User: My starting design is a 91-residue minibinder against the transcriptional regulator MraZ from the PVC group. How does it sit?

Target: MFYGEHEHSIDRKGRLIIPSKFREFFKENYVERFFITRGLDSCLFVFTEDEWKKQESRFKSLSFTNSEARQFNRLYFSGACEVNCDRQGRILVPQYLKDFAKIKREVVIVGVSNRIEIWSKELWQEFYKNTKDSFEKIAENIFGSGESPSLAN

Starting design: SVEKLLQLLKLLDQMAILFYRFFDENGIRDERLIREFGEEIDDALDNAMDALARSFSSENRAERREIERRAERDTARLFRRLARFFRRRRS

Structure prediction before any mutation:
Amino acid sequence: MFYGEHEHSIDRKGRLIIPSKFREFFKENYVERFFITRGLDSCLFVFTEDEWKKQESRFKSLSFTNSEARQFNRLYFSGACEVNCDRQGRILVPQYLKDFAKIKREVVIVGVSNRIEIWSKELWQEFYKNTKDSFEKIAENIFGSGESPSLAN
Amino acid sequence: SVEKLLQLLKLLDQMAILFYRFFDENGIRDERLIREFGEEIDDALDNAMDALARSFSSENRAERREIERRAERDTARLFRRLARFFRRRRS
């Protein structure tokens, strides 16, 4: 299980060090291969090989006559990149994924249970600012009787 | 529709981030508690991803709507469970 926020820099070659706590998990679980894909926001998802295989199994029979399925396939499968940690604990993030997530140099690496997310520091700060109302709604549900989920568009 | 399921996935992802941040900001370090919530969030994310895959594979609009409605109920249920859990922690 991955958790916590870790600020790092990506170097000129697109290499990014994985936080030491996450690397300890990799050693304990013999995790050697990872897959970087586009996230649901302007961020990147990083899956272990086992977690990625779960995603592949889940979606292996997508109908390509369905335009929504084709759009999803483009997001998750067409852009996915297999990577490894080097000896210094770094992974290479290809330029097209850096462009998607608008990553220039400063990043925030976030553990989200079964995956790692990579955010540009600027977009991470915007995410927190924009989601404080959702957090306040969770607090209201604790002290109030609101029925509507915070799924409003 | 698939768009609704993608919105639910995004909400669940954002909730996971906010949940762990809340624990960290409030000094909650109980490993059993963190694991239990992590497992519930993981289950909700897995169920939503499965719902998305089933919706992609279905050609029946009524079936896709039912998949969507169930995912919405499950997400709302998770929100309510988290709210109750937070109340117990603060009391």
């Amino acid at each position: 299980m991955f958790y916590g926020e870790h600020e790092h820099s990506i170097d000129r070659k697109g290499r990014l060090i994985i936080p030491s706590k996450f690397r300890e998990f990799f050693k304990e679980n013999y995790v050697e291969r990872f897959f970087i894909t586009r996230g649901l926001d302007s961020c990147l998802f990083v899956f272990t090989e086992d977690e990625w295989k779960k995603q592949e199994s889940r979606f292996k029979s997508l109908s390509f006559t369905n335009s929504e399925a084709r759009q999803f396939n483009r997001l998750y499968f067409s852009g996915a990149c297999e990577v490894n940690c080097d000896r210094q604990g770094r992974i290479l993030v290809p330029q097209y994924l850096k462009d998607f997530a608008k990553i220039k140099r400063e990043v925030v690496i976030v553990g989200v249970s079964n995956r790692i997310e990579i955010w540009s520091k600027e977009l991470w700060q915007e995410f927190y600012k924009n989601t404080k109302d959702s957090f306040e709604k969770i607090a209201e549900n604790i002290f109030g009787s609101g029925e509507s989920p915070s799924l409003a568009n | 529709s698939v768009e609704k399921l993608l919105q639910l996935l995004k909400l669940l992802d954002q909730m996971a981030i906010l949940f762990y941040r809340f624990f960290d900001e409030n000094g909650i370090r109980d490993e059993r508690l963190i694991r239990e919530f992590g497992e519930e969030i993981d289950d909700a994310l897995d169920n939503a991803m499965d719902a998305l895959a089933r919706s992609f594979s279905s050609e029946n609009r009524a079936e896709r709507r039912e998949i969507e409605r169930r995912a919405e109920r499950d997400t709302a249920r998770l929100f309510r469970r988290l709210a109750r859990f937070f109340r117990r922690r603060r009391s």

Model: Two of its three helices make most of the interface. On helix 1, binder Gln14, Ile17 and Leu18 lie against a patch including target Trp124, Phe127 and Phe135, while binder Lys10 and Asp13 face charged residues. On helix 2, binder Met49, Leu52 and Phe56 gather around target Phe59, and binder Asp46 and Asp50 pair with target Arg58. All structures and mutation effects here are inferred from computed predictions, not measured.

User: If the binder carries Q14K and F86L, does it hold the target more firmly?

Model: No, it is predicted to hold about as firmly as before, so the start remains the working design. Binder Lys14 rests on target Phe127 just as glutamine does. On helix 3, binder Leu86 grazes target Leu151, where phenylalanine has no steady partner.

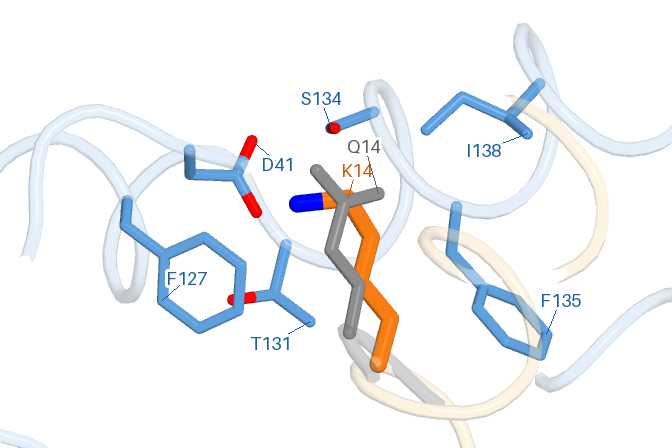
Q14K near target Phe127 and Thr131, with the old side chain gray, the new one orange and target residues blue. Dashes in these pictures mark polar contacts in a single prediction; the description keeps to bonds found in a majority of the models.

User: How do D13R and F86V change affinity?

Model: They are predicted to raise it, and both enter the working design. Binder Asp13 pairs with target Arg115 but sits beside two acids, target Asp41 and Glu117. Arginine forms salt bridges with both and leans on target Phe45, which plausibly outweighs having Arg115 nearby. Binder Val86 also gains a contact with target Leu151, so the credit cannot be assigned to either alone.

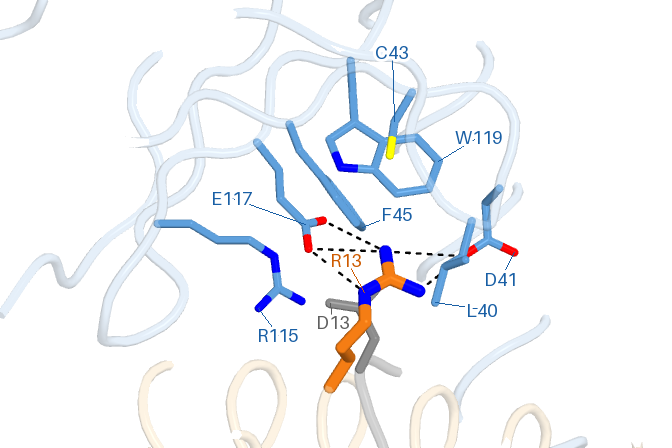
D13R among target Asp41, Phe45, Arg115 and Glu117.

User: Suppose L18N and D46Q are introduced. What happens to binding?

Model: Little change is expected, and neither is kept. Binder Asn18 retains leucine's contacts with target Thr131 and Phe135 but gives up the others. Binder Gln46 trades salt bridges to target Lys54 and Arg58 for hydrogen bonds to target Glu51 and Arg58, perhaps compensating by ending the repulsion from Glu51.

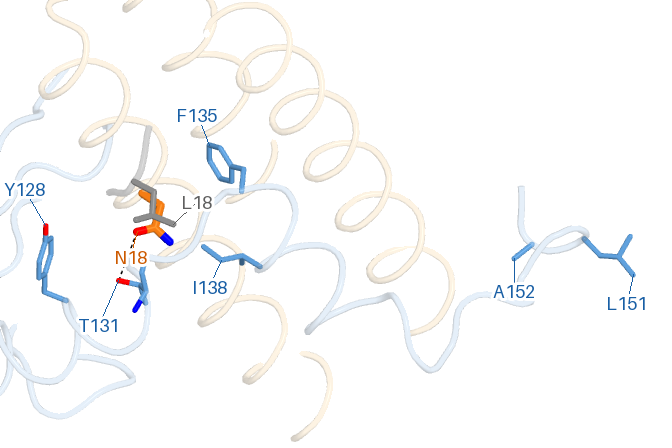
L18N beside target Tyr128, Thr131 and Phe135.

User: Do L11R and L52T count as affinity-maturing?

Model: No, they erode predicted affinity and are dropped. On helix 1, binder Leu11 nestles against target Phe135 and Ile138, whereas arginine only skims target Ser134 and Leu151. Binder Thr52 keeps target Phe59 but loses target Phe72. Both put polar groups on greasy surfaces, so either could be responsible.

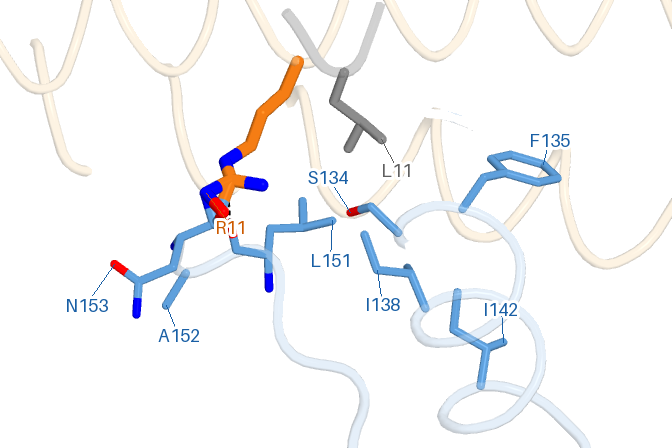
L11R near target Ser134, Phe135 and Ile138.

User: Does binding survive D46N and D50T intact?

Model: Yes, it is predicted to stay intact, without a gain to carry forward. Both binder positions swap salt bridges for hydrogen bonds to target Arg58, and binder Asn46 also bonds to target Asn114. Neutral polar groups apparently serve here as well as acids.

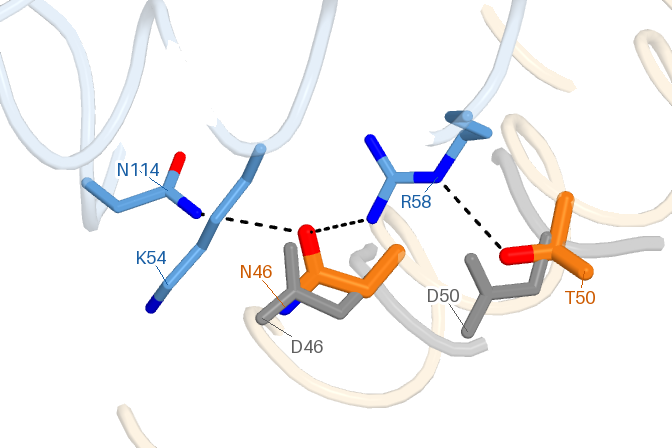
D46N and D50T with target Lys54, Arg58 and Asn114.

User: Can the variant with V2S and M49F out-bind the working design?

Model: Yes, it is predicted to, and it becomes the working design. Near the binder's N-terminus, Val2 only brushes target Glu68, while serine hydrogen-bonds to it. Binder Phe49 lies on target Arg58 and Phe59 as methionine does, though a rigid ring may fit them better. This step does not separate the two effects.

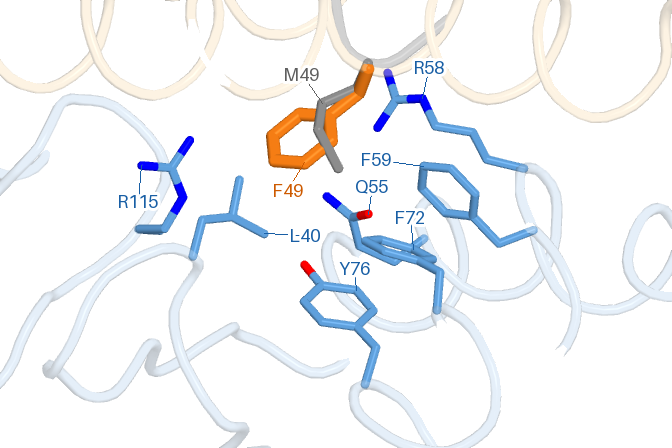
M49F against target Gln55, Arg58 and Phe59.

User: With M15I and F79V, does the binder grip more firmly?

Model: No, the modelled grip is much the same, and the working design stands. On helix 1, binder Ile15 keeps methionine's contact with target Phe135. On helix 3, binder Phe79 reaches target Phe135 and Ala139, and the smaller valine reaches only Ala139, at no evident cost.

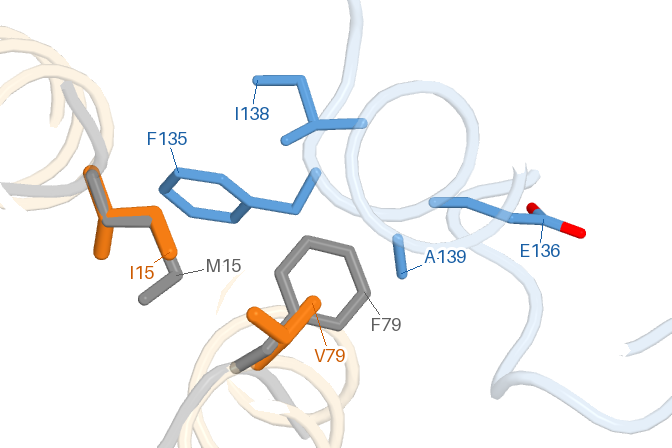
F79V and M15I near target Phe135 and Ala139.

User: What do R13W and F56Q do to affinity?

Model: They lower predicted affinity sharply and are discarded. Binder Trp13 cannot form arginine's salt bridges to target Asp41 and Glu117, and settles around target Leu40, Phe45 and Phe47. Binder Gln56 leaves the ring's site among target Phe59, Ala69 and Phe72 for target Ser63. The whole binder shifts, possibly because two anchors go at once.

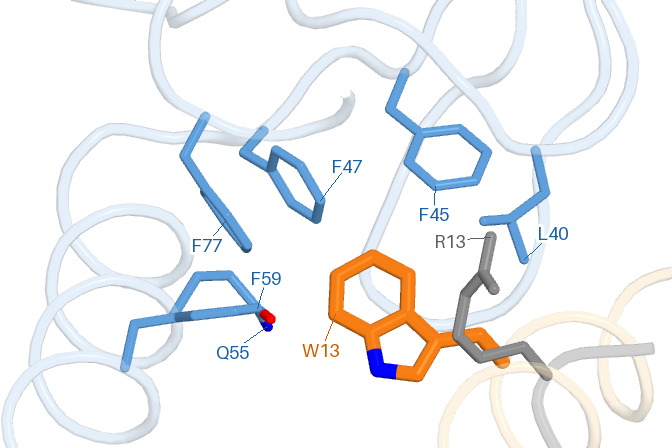
R13W near target Leu40, Phe45 and Phe47, with the old binder laid onto the new pose.

User: Suppose the next step brings L45I and F56N. How does binding respond?

Model: It is expected to weaken, so both are left out. Binder position 45, on helix 2, hardly meets target Arg115 with either side chain. Binder Asn56 keeps target Ala69 and a backbone hydrogen bond to target Asn66, but loses the ring's contacts with target Phe59, Leu62, Glu68 and Phe72. That lost packing is the likelier cause.

User: What about L11W and R73I, which come before that step: do they mature affinity?

Model: No, computed affinity stays flat, and neither is adopted. Binder Leu11 touches target Ile138, while the bulkier tryptophan lies on target Asn141 and Ile142, apparently an even exchange. Binder position 73, on helix 3, has no lasting contact either way.

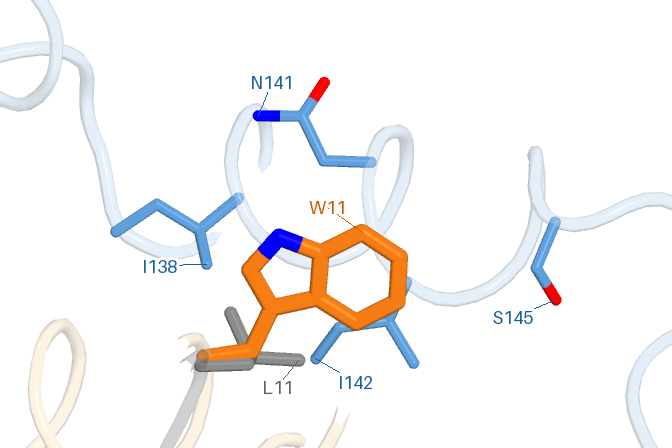
L11W beside target Ile138, Asn141 and Ile142.

User: Does binding come through L11F and F79Y intact?

Model: Yes, and it is predicted to improve, so both join the working design. Where leucine meets only target Ile138, binder Phe11 also reaches target Phe135, Ala139, Ile142 and Phe143. Binder Tyr79 keeps target Phe135 and Ala139 and adds target Phe143 and Leu151. Together the rings seem to cover this hydrophobic face more fully, though neither is tested alone.

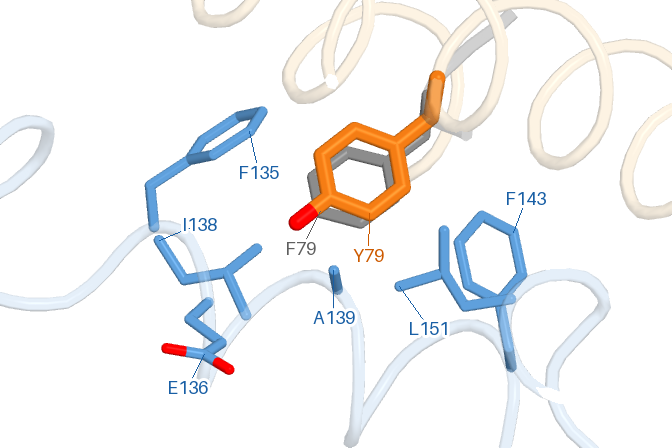
F79Y against target Phe135, Ala139, Phe143 and Leu151.

User: So L45I and F56N are made on this working design?

Model: Yes, and their predicted weakening is relative to it. Binder Leu45 and Phe56 stay.

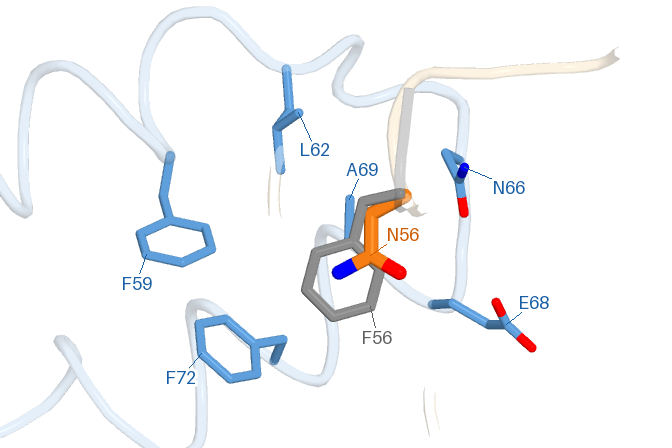
F56N among target Phe59, Leu62, Ala69 and Phe72.

User: Can a variant with L9W and E25R out-bind the working design?

Model: No, it is predicted to fall short and is set aside. Both sit on helix 1. Binder Trp9 adds target Phe45 and Arg115 to leucine's contact with target Leu40, but binder Lys10 loses its salt bridge to target Asp41. Binder Glu25 grazes target Tyr128, whereas arginine brings positive charge near target Lys132. Crowding or repulsion could explain the loss.

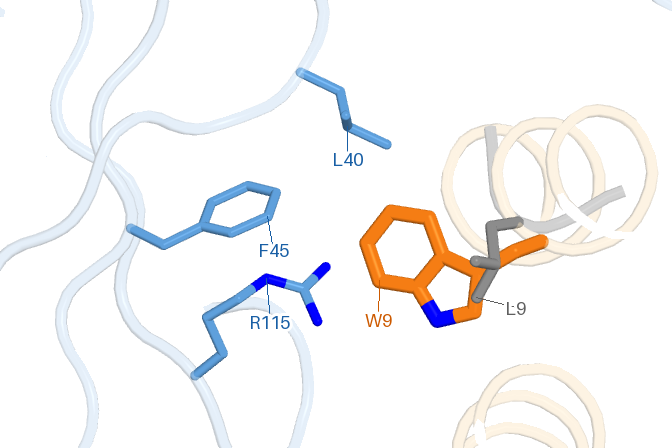
L9W beside target Leu40, Phe45 and Arg115.

User: Given L6F and E59D, does the binder hold on more tightly?

Model: No, the predicted hold is about the same, so neither stays. On helix 1, binder Phe6 rests against target Phe72, which leucine scarcely reaches, yet no benefit shows. Binder position 59, in a loop, has no steady partner with either acid.

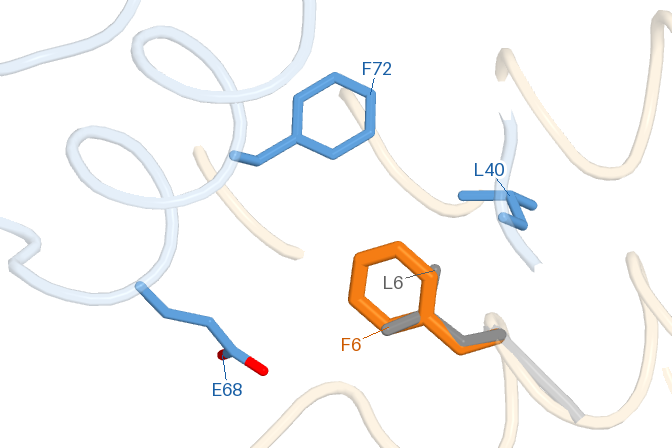
L6F near target Leu40, Glu68 and Phe72.

User: How do L5I and Y20F affect affinity?

Model: They are expected to leave it unchanged, and are not kept. Binder position 5 makes no steady contact either way. Further along helix 1, binder Tyr20 touches target Tyr3 and hydrogen-bonds to target Ser113, and phenylalanine does neither. New salt bridges from binder Asp42 and Asp46 to target Arg115 may compensate.

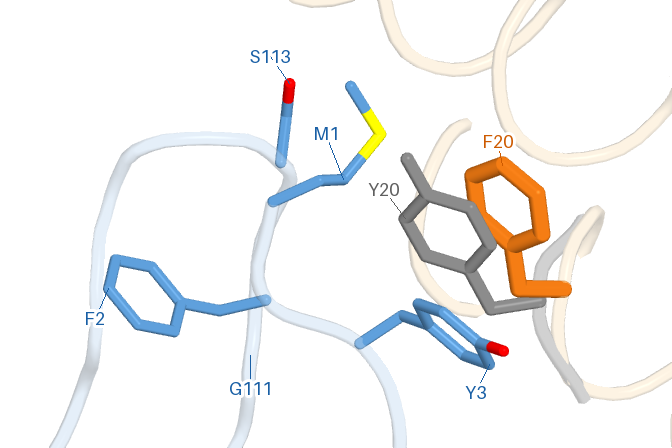
Y20F near target Tyr3 and Ser113.

User: Suppose L6F comes with S57A instead. What happens to binding?

Model: Hardly any change is predicted, and the working design stands. Binder Phe6 again settles on target Phe72, while binder position 57, on helix 2, only brushes target Leu62 as serine or alanine. The two pairings suggest that a ring at position 6 adds little.

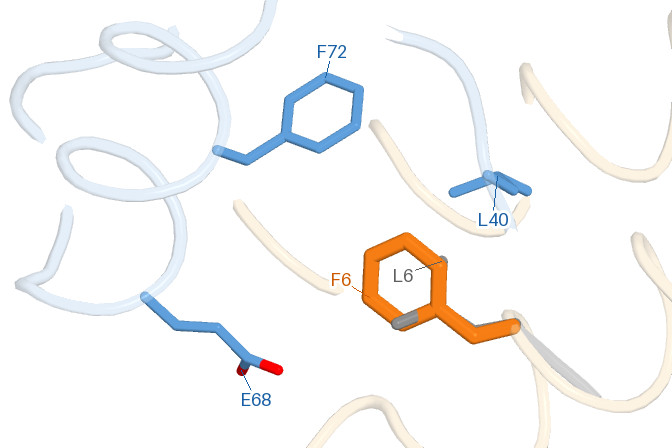
L6F with target Leu40, Glu68 and Phe72.

User: Are S1I and F56H affinity-maturing mutations?

Model: No, they erode modelled affinity and are dropped. Binder Ile1 gains a backbone hydrogen bond to target Glu68, which serine only skims, and touches target Phe72, while binder Ser2 loses its own bond to Glu68. Binder His56 bonds to the backbone of target Ala69 but loses target Phe59 and Phe72. A smaller, polar ring seems a poor substitute for phenylalanine.

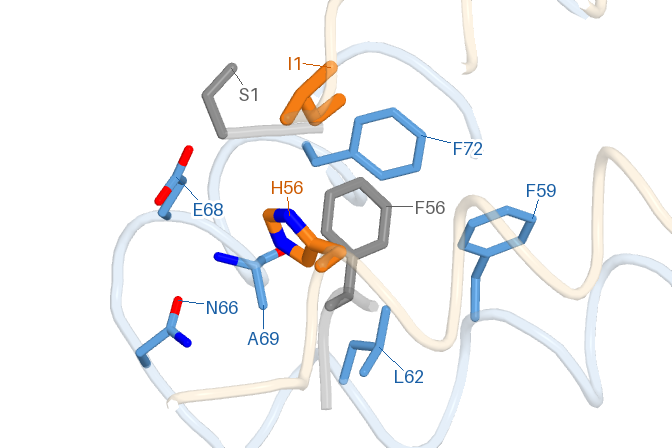
F56H and S1I around target Phe59, Glu68, Ala69 and Phe72.

User: Does binding withstand S2I and R13D?

Model: No, it is predicted to weaken, so neither is kept. Binder Ile2 touches target Glu68 without the hydrogen bond seen with serine. Binder Asp13 regains its salt bridge to target Arg115 but again faces target Asp41 and Glu117 with like charge. This fits a preference for arginine, although both positions change together.

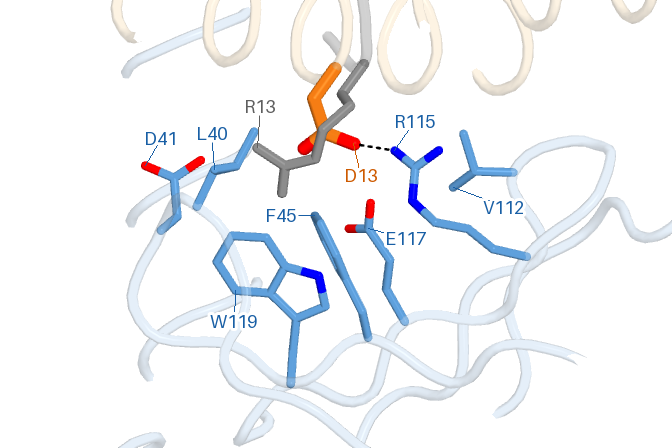
R13D among target Asp41, Arg115 and Glu117.

User: Can the variant with R21D and E72Q out-bind the working design?

Model: No, the prediction is a tie, and the working design remains. On helix 1, binder Asp21 turns arginine's salt bridge with target Glu5 into a like-charge encounter, but keeps a hydrogen bond to target Tyr128. On helix 3, binder Gln72 bonds to the backbone of target Ile142, which glutamate only grazes. The effects may cancel, or both may be small.

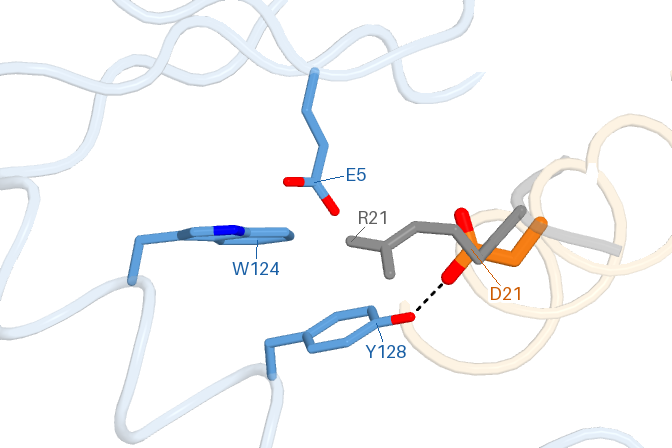
R21D near target Glu5, Trp124 and Tyr128.

User: Which design is best overall?

Model: The one carrying V2S, L11F, D13R, M49F, F79Y and F86V. It is predicted to bind far better than the start, with a confidently modelled interface.

Final design: SSEKLLQLLKFLRQMAILFYRFFDENGIRDERLIREFGEEIDDALDNAFDALARSFSSENRAERREIERRAERDTARLYRRLARFVRRRRS

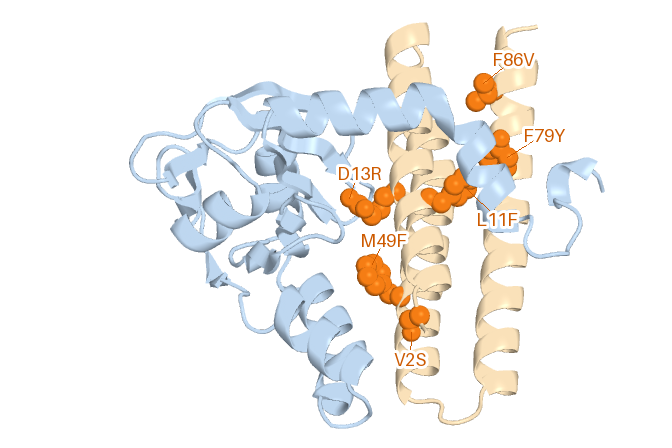
The whole final complex, with the target pale blue, the binder pale orange and side chains that differ from the start as orange spheres.

User: What does this target want from a binder?

Model: The predictions favor three anchors, each inferred from paired mutations. One is arginine at binder position 13, bridging target Asp41 and Glu117. Another is a hydrophobic cluster of binder Phe49, Leu52 and Phe56 over target Phe59 and Phe72. The third is binder Phe11 and Tyr79 along the target helix from Phe135 to Phe143. Binder Ser2 adds a hydrogen bond at the edge, and binder positions 46 and 50 accept acidic or neutral polar groups facing target Arg58.

On the binder, the predictions argue against aspartate or tryptophan at 13, polar replacements at 52 or 56, arginine at 11, and tryptophan at 9 combined with arginine at 25. They favor matched charge and well-fitted rings over bulk alone.